# Reading the interface of a minibinder

The target is a ubiquitin-like protease family profile domain-containing protein from Aegilops tauschii.

Target sequence: MLLFPALQKLGAAPHDSHWYVLSLNLKAKRFEVLDSLHEEDSPSLIEHATRYMNAIKKAWLIAYKDSHKQIQDYELVYIDVLKQENGIDCGFFTLMFLELWNGKNNPAFTHDQVPALKKILTLRWLNHTHNKCKQWSHHLFGNNS

Starting binder: NRSLKEVVDLFLKAREAKESGNSEELDKFAKEAFEKLREILDSDDDDVSDDDKIMANILMAFLVHLLAN

Modelled complex:
Amino acid sequence: MLLFPALQKLGAAPHDSHWYVLSLNLKAKRFEVLDSLHEEDSPSLIEHATRYMNAIKKAWLIAYKDSHKQIQDYELVYIDVLKQENGIDCGFFTLMFLELWNGKNNPAFTHDQVPALKKILTLRWLNHTHNKCKQWSHHLFGNNS
Amino acid sequence: NRSLKEVVDLFLKAREAKESGNSEELDKFAKEAFEKLREILDSDDDDVSDDDKIMANILMAFLVHLLAN
Repeated sequence: MLLFPALQKLGAAPHDSHWYVLSLNLKAKRFEVLDSLHEEDSPSLIEHATRYMNAIKKAWLIAYKDSHKQIQDYELVYIDVLKQENGIDCGFFTLMFLELWNGKNNPAFTHDQVPALKKILTLRWLNHTHNKCKQWSHHLFGNNS
Repeated sequence: NRSLKEVVDLFLKAREAKESGNSEELDKFAKEAFEKLREILDSDDDDVSDDDKIMANILMAFLVHLLAN
């Protein structure tokens, strides 16, 4: 299973950006959207995720040309996940989805757990990034242990 | 994009090294590919398009998956 952190620009300013997760599930033969803000019928989410999926399919034809696994017929499936209750938490929810999504069971956490989980992720971030920059993508890929 | 083409070539070499069980070559080619991808993603140059950065992120995820599996 491949996980793609996705950035959707909702406006011209940097703070008008929304993070979500697009998953390529080779076992289930589908793409999966995990979005803490938008609902399943959001036209802007569907448009952005479809463009991203098509770019992934194009890249697969180049990088995995000789693979027995071909992804051209995979469809996009919306995964019903916990929703953020404010406009600023999409980064935290994205990190939780990247940590917990296994391709089968929805990420198992509740609103009551969010304050404690934010403290845990903040402590992990401080421990792994003490001598490095503020690039969260480095930690997501480097923390794949 | 010529830089992205170089990353694809390095990725294919990393896949071949993994299939051959050559972990030293796998680590070498993967490191070179990550360095080039980070340069593309960190670029402030207007000549690097949004499509180039999208493709760089996709190749980054492919490379992480290759190393993890």

All structures here are computer models, and every effect on binding is predicted from them rather than measured.

## 1. M55W + V64K

Binder M55 rests on target A59, while binder V64 has no steady partner. Is there any binding penalty from M55W + V64K?

Prediction: None, and no bonus either, so the starting design remains the baseline. The tryptophan spans target K58, A59 and I62, and the lysine finds no partner. Wider contact alone does not ensure a gain.

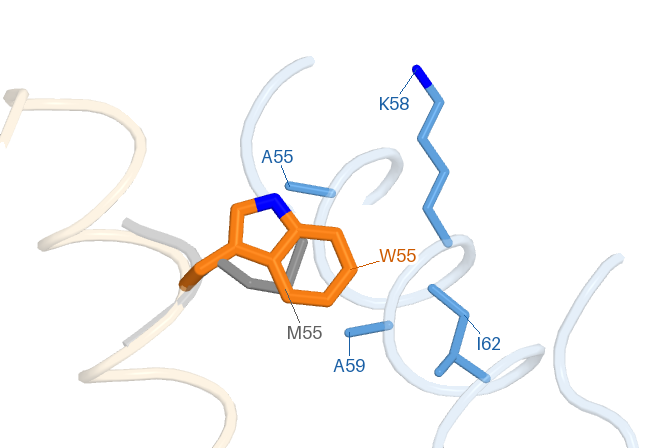
M55W beside target K58, A59 and I62, with the old side chain gray, the new one orange and target residues blue. Throughout, dashed lines are the polar contacts of just the one model drawn; some don't hold up in repeat predictions, and the text doesn't count them.

## 2. F62L + H65M

Binder F62 nestles among target L2, F4, I56, A59, W60, A63 and Y64, and binder H65 touches target L2. What does F62L + H65M do to the strength of the complex?

Prediction: It weakens the modelled complex greatly, leaving no reliable placement. Leucine may underfill this hydrophobic pocket, though either change could be responsible.

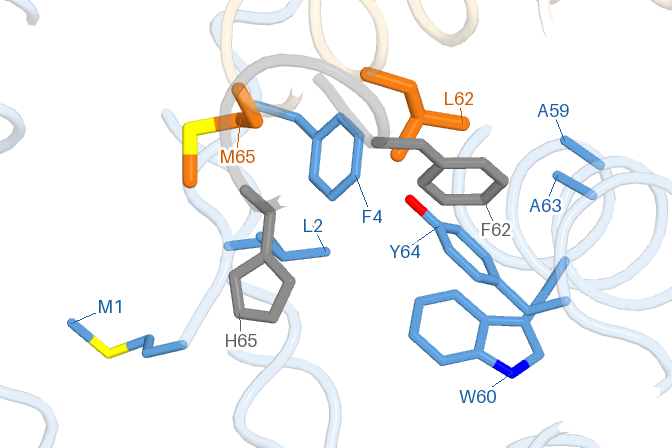
F62L + H65M with target L2, F4, W60 and Y64.

## 3. I58K + F62L

Binder I58 lies against target F4, Y52, A55 and I56, one helical turn from the pocket-filling binder F62. Which word describes the binding consequence of I58K + F62L?

Prediction: Decline. It is steep, and the binder's position becomes uncertain. A charge in this nonpolar patch probably compounds the loss of the ring.

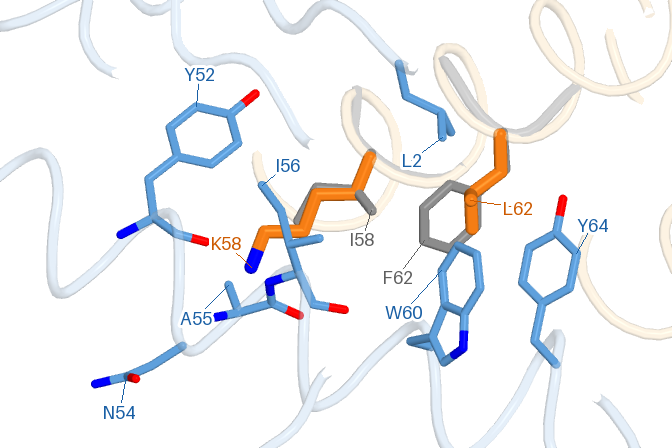
I58K + F62L overlaid on the baseline pose, near target Y52, I56 and W60.

## 4. H65I + A68L

Near the end of binder helix 3, H65 meets target L2 and binder A68 has no lasting contact. Does H65I + A68L help or harm binding?

Prediction: It harms binding severely, and no dependable pose emerges. The histidine contact may matter, or leucine may be too bulky at position 68.

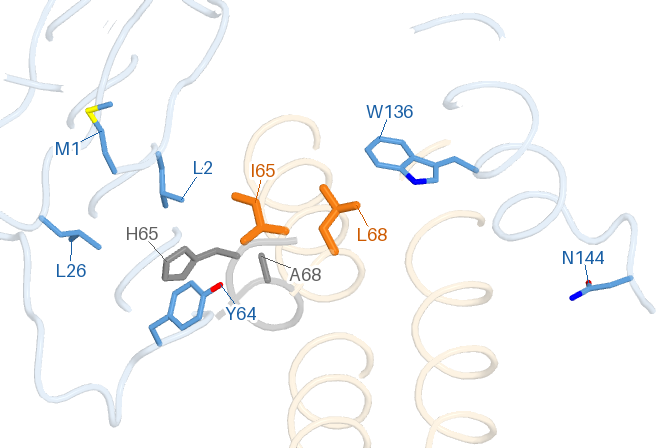
H65I + A68L with target M1, L2 and W136.

## 5. R15K + I58V

Binder R15 hydrogen-bonds to the backbone of target A63 and leans on target Y64. Binder I58 touches target F4, Y52, A55 and I56. How does R15K + I58V bind compared with the baseline?

Prediction: More tightly, and it becomes the baseline. Lysine keeps the hydrogen bond but leaves target Y64, while valine gives up only target F4. The pose shifts, bringing binder M55 onto target A55. Smaller side chains may let the helices settle better, but neither change is tested alone.

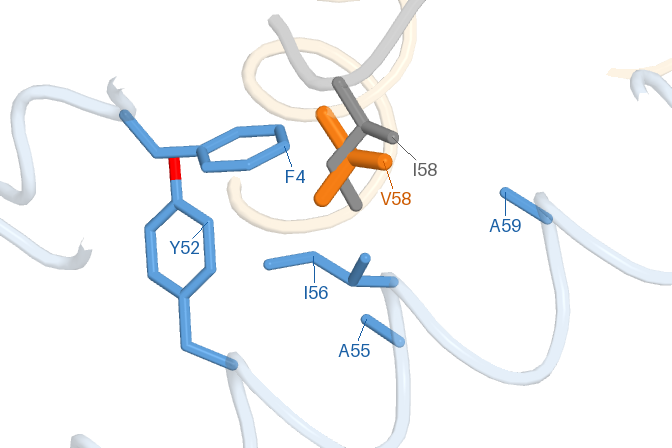
I58V with target F4, Y52, A55 and I56.

## 6. I54W + H65G

Binder I54 sits against target R51 and Y52, and binder H65 against target L2. Does I54W + H65G carry a binding penalty?

Prediction: Yes, a large one, with no trustworthy pose. Tryptophan may crowd its site, while glycine removes a contacting side chain and could loosen helix 3.

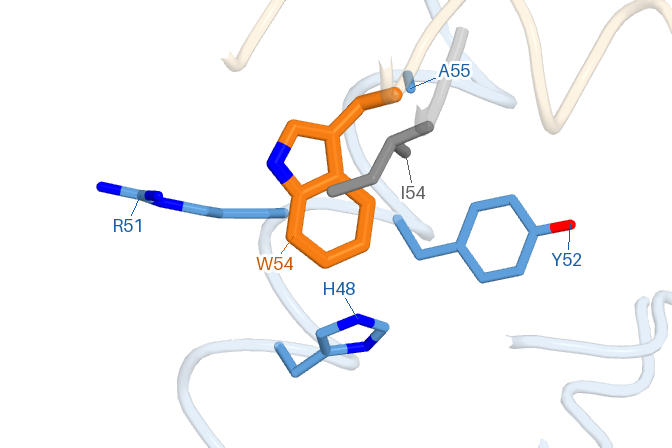
I54W with target H48, R51 and Y52.

## 7. F11M + I54S + M55Y

Binder F11 contacts target A63 and Y64, binder I54 meets target R51 and Y52, and binder M55 touches target A55. How does F11M + I54S + M55Y affect the strength of the complex?

Prediction: It weakens it sharply, and the binder cannot be placed reliably. Lost packing at positions 11 and 54 is plausible, though the tyrosine may contribute.

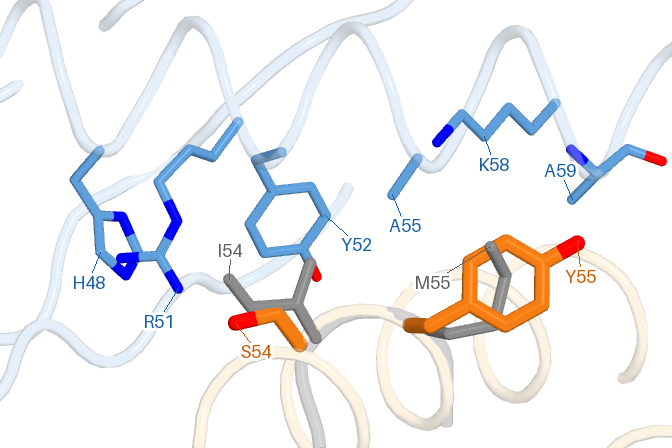
I54S + M55Y overlaid on the baseline pose, near target R51, Y52 and A55.

## 8. V8I + L12G + D51R

Binder V8 and L12 graze target I62, with the leucine also brushing target A63. Binder D51 forms a salt bridge with target R51. What does V8I + L12G + D51R mean for binding?

Prediction: Decline. The loss is large and the pose unresolved. The new arginine probably repels target R51, and glycine may destabilize helix 1.

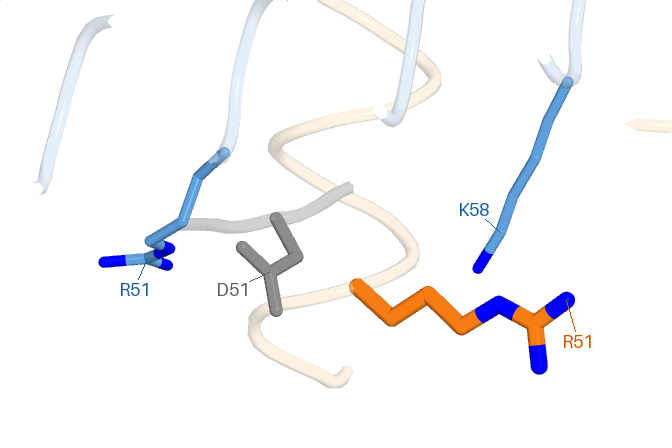
Binder D51R with target R51 and K58.

## 9. K15R + L41R + L67F

Binder K15 hydrogen-bonds to the backbone of target A63, binder L41 skims target N143, and binder L67 rests on target W136. Put plainly, does K15R + L41R + L67F help or harm binding?

Prediction: It harms it. Positions 15 and 67 keep their partners, binder R41 hydrogen-bonds to the backbone of target H139 and L140, and binder M55 gains target K58. These contacts do not explain the loss.

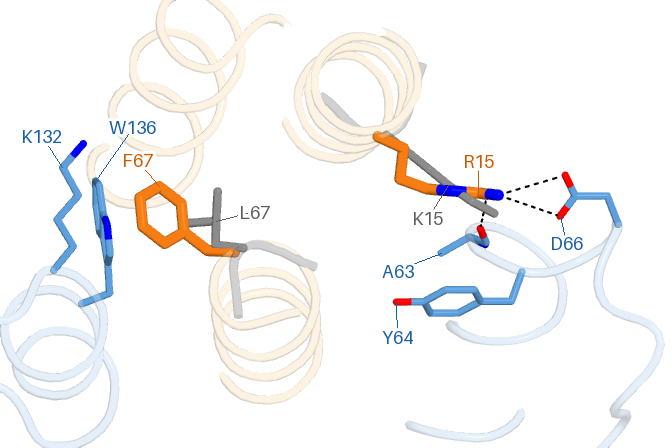
K15R + L67F with target A63, Y64 and W136.

## 10. F34L + D50E

Binder F34, on helix 2, lies against target W136 and H139, while binder D50 forms a salt bridge with target K9. How does F34L + D50E bind relative to the baseline?

Prediction: About equally, so the baseline stands. Leucine loses the ring's contacts, and glutamate pairs with target R51 instead. The old contacts may be dispensable, or the effects may cancel.

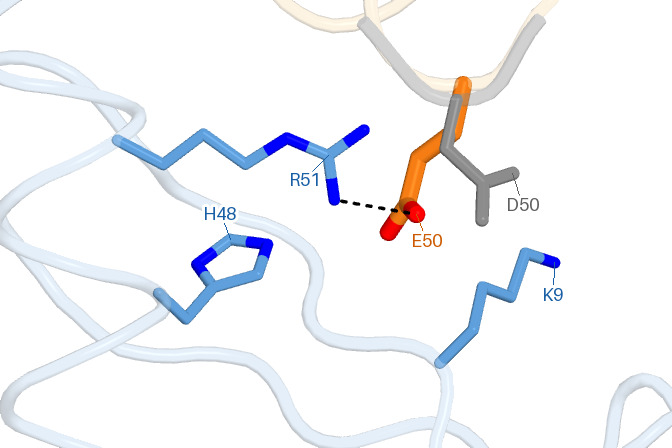
D50E with target K9, H48 and R51.

## 11. F11Y + F62M

Binder F11 covers target A63 and Y64, at the edge of the pocket holding binder F62. Is there a binding cost to F11Y + F62M?

Prediction: Yes, a penalty. Tyrosine keeps target A63 and hydrogen-bonds to target Y64, but methionine retains only target F4, A59 and Y64. Binder K15 also loses its hydrogen bond. A poorly filled pocket may outweigh new packing elsewhere.

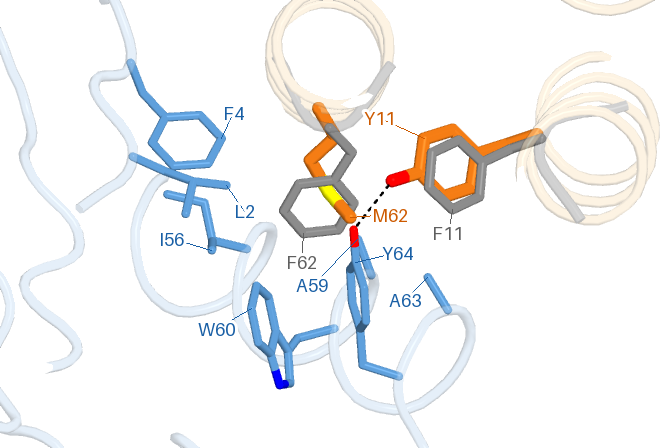
F11Y + F62M with target F4, W60, A63 and Y64.

## 12. K31L + D51N

Binder K31 has no steady target contact, whereas binder D51 pairs with target R51. What does K31L + D51N do to the strength of the complex?

Prediction: It weakens it greatly, leaving the pose uncertain. Neutral asparagine cannot form the salt bridge. Together with variant 8, this suggests that the negative charge matters, although neither variant isolates it.

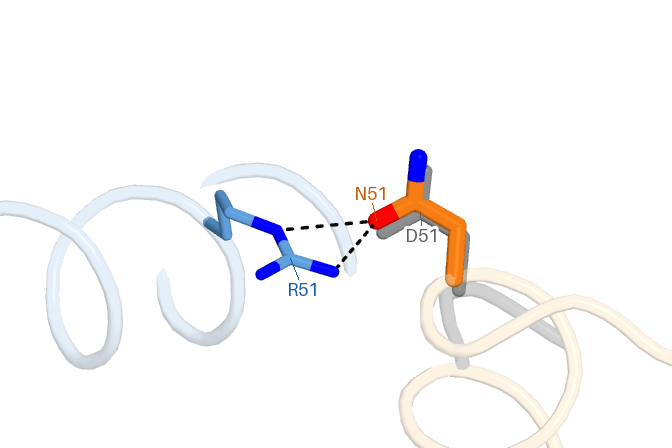
Binder D51N with target R51.

## 13. K15E + M55F + V64T

Binder K15 bonds to the backbone of target A63, binder M55 touches target A55, and binder V64 brushes target W136. Which word sums up binding after K15E + M55F + V64T?

Prediction: Decline. Phenylalanine spreads over target A55, K58 and A59, and threonine settles on target W136. However, glutamate cannot donate the backbone hydrogen bond, and binder F11 loses target Y64. A looser hold by helix 1 may be the cause.

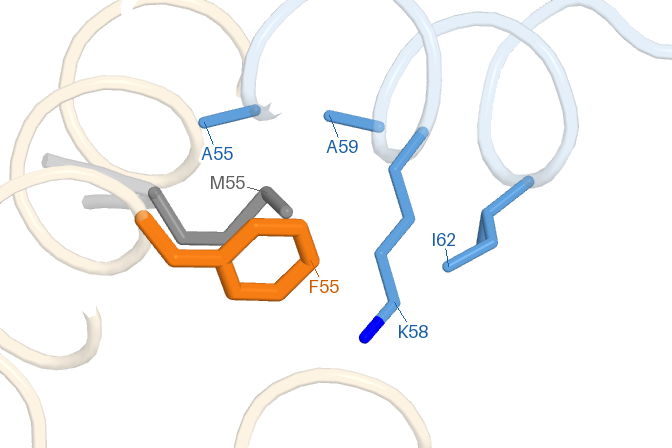
M55F with target A55, K58 and A59.

## 14. F11L + A61D + V64A

Binder F11 meets target A63 and Y64, binder A61 faces target F4, and binder V64 grazes target W136. Does F11L + A61D + V64A help or harm binding?

Prediction: It harms it. Leucine only skims target A63, position 64 loses contact, and aspartate sits against target F4, probably a poor setting for a charge. Binder K15 also loses its hydrogen bond, and binder F62 leaves target L2.

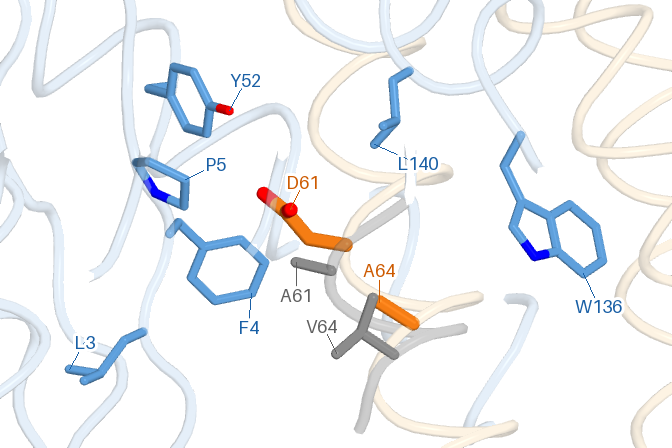
A61D + V64A with target F4, W136 and L140.

## 15. F11N + L41F + F62Y

Binder F11 and the pocket residue F62 share target A63 and Y64, while binder L41 just reaches target N143. How does F11N + L41F + F62Y bind compared with the baseline?

Prediction: Far more weakly, with no credible pose. Added polarity at two hydrophobic contact positions is a likely contributor.

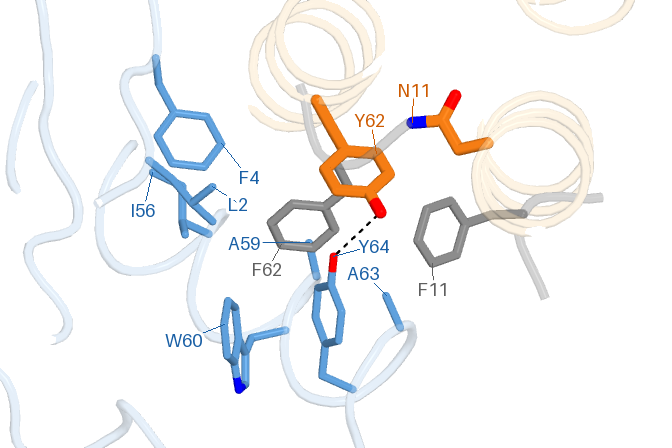
F11N + F62Y with target F4, W60, A63 and Y64.

## 16. F11I + V58T

Binder F11 rests on target A63 and Y64, and binder V58 on target Y52, A55 and I56. Is there any binding penalty from F11I + V58T?

Prediction: Yes, a heavy one, and the placement becomes unreliable. Threonine resembles valine in shape, so its hydroxyl may be the trouble in this nonpolar patch. Losing the F11 ring could matter as much.

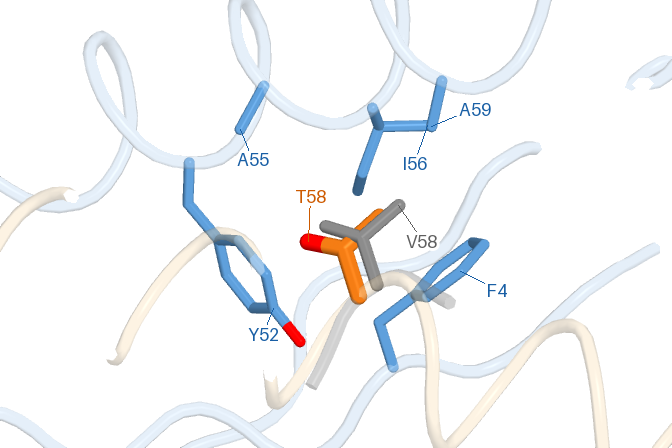
V58T with target Y52, A55 and I56.

## 17. N1S + V8M + E24K

Binder V8 lightly touches target I62, while binder N1 and E24 have no steady partners. How does N1S + V8M + E24K affect the strength of the complex?

Prediction: It strengthens it, and this variant becomes the baseline. Methionine reaches target A59, I62 and A63, and binder K15 gains target Y64. The other two new residues make no steady contact, so methionine's longer reach is the likeliest explanation, though it is not isolated.

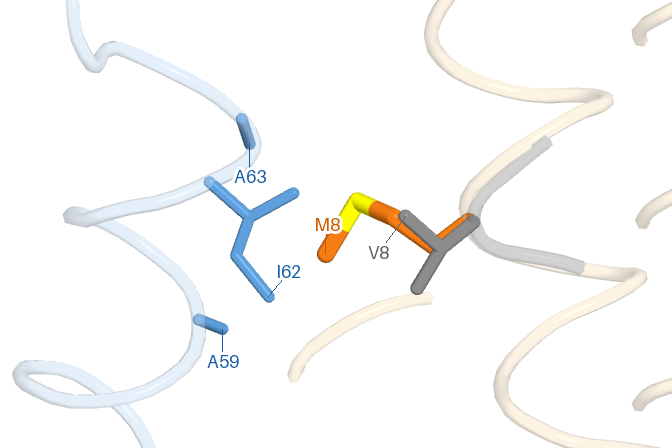
V8M with target A59, I62 and A63.

## 18. M60S + L67V

Binder M60 lies against target H139 and L140, and binder L67 brushes target W136. What is the binding consequence of M60S + L67V?

Prediction: Negligible. The baseline stays. Neither new residue holds a target contact, which suggests that this flank contributes little.

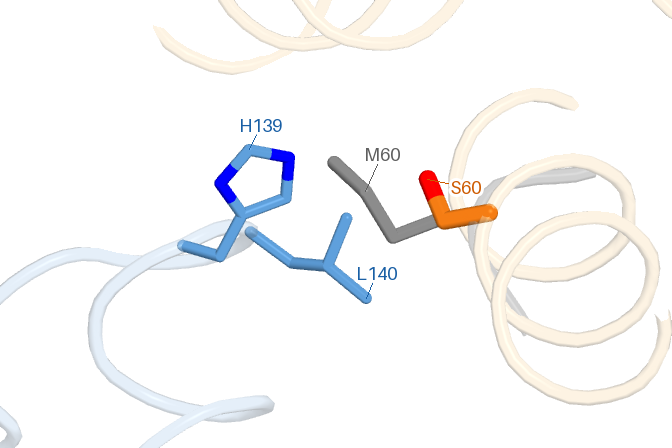
M60S with target H139 and L140.

## 19. L12I + F62Y

Binder L12 now rests on target A63, and binder F62 fills the pocket around target W60. Does L12I + F62Y help or harm binding?

Prediction: It harms it greatly. Isoleucine only grazes target I62. Tyrosine keeps the pocket contacts except target A63 and hydrogen-bonds to the backbone of target I56. Accommodating the hydroxyl may cost more than that bond repays, though L12I could share the blame.

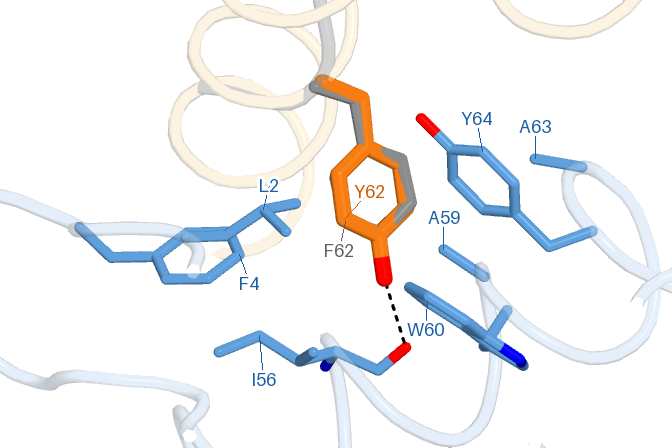
F62Y with target F4, I56, W60 and Y64.

## What the predictions favor

Variant 17 is the best design overall. It carries N1S + V8M + R15K + E24K + I58V and is predicted to bind far better than the starting binder.

Final binder: SRSLKEVMDLFLKAKEAKESGNSKELDKFAKEAFEKLREILDSDDDDVSDDDKIMANVLMAFLVHLLAN

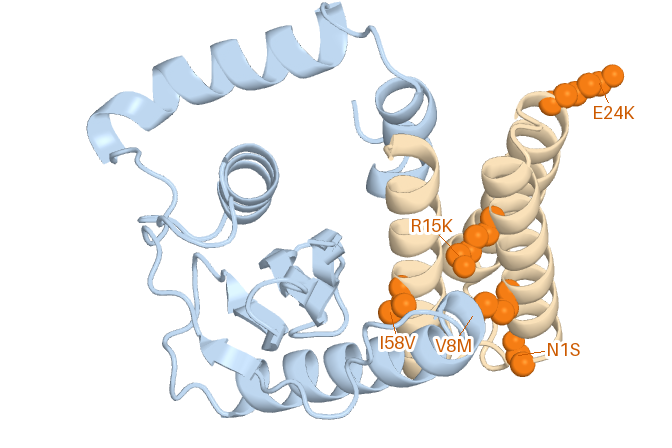
The final complex, with the target pale blue, the binder pale orange and side chains that differ from the start as orange spheres.

Because every variant combines changes, the preferences at single positions are inferences. The predictions favor a snug hydrophobic face on binder helix 3. Phenylalanine suits position 62, in the pocket lined by target F4, I56, W60 and Y64. Compact nonpolar residues suit binder positions 54, 58 and 61, along target Y52 and F4. At the ends of this face, the models favor binder D51 paired with target R51, and binder H65 against target L2.

On binder helix 1, they favor methionine at 8, phenylalanine at 11, leucine at 12 and lysine at 15, which together cover target A59, I62, A63 and Y64. Contacts with target W136, H139 and L140 appear more expendable.

The predictions argue against replacing either F11 or F62 of the binder, even with tyrosine, putting polar or charged groups at 58 or 61, removing the negative charge at 51, and placing glycine in the contacting helices. Extra contacts are not enough on their own, as no variant with an aromatic residue at binder position 55 improves predicted binding.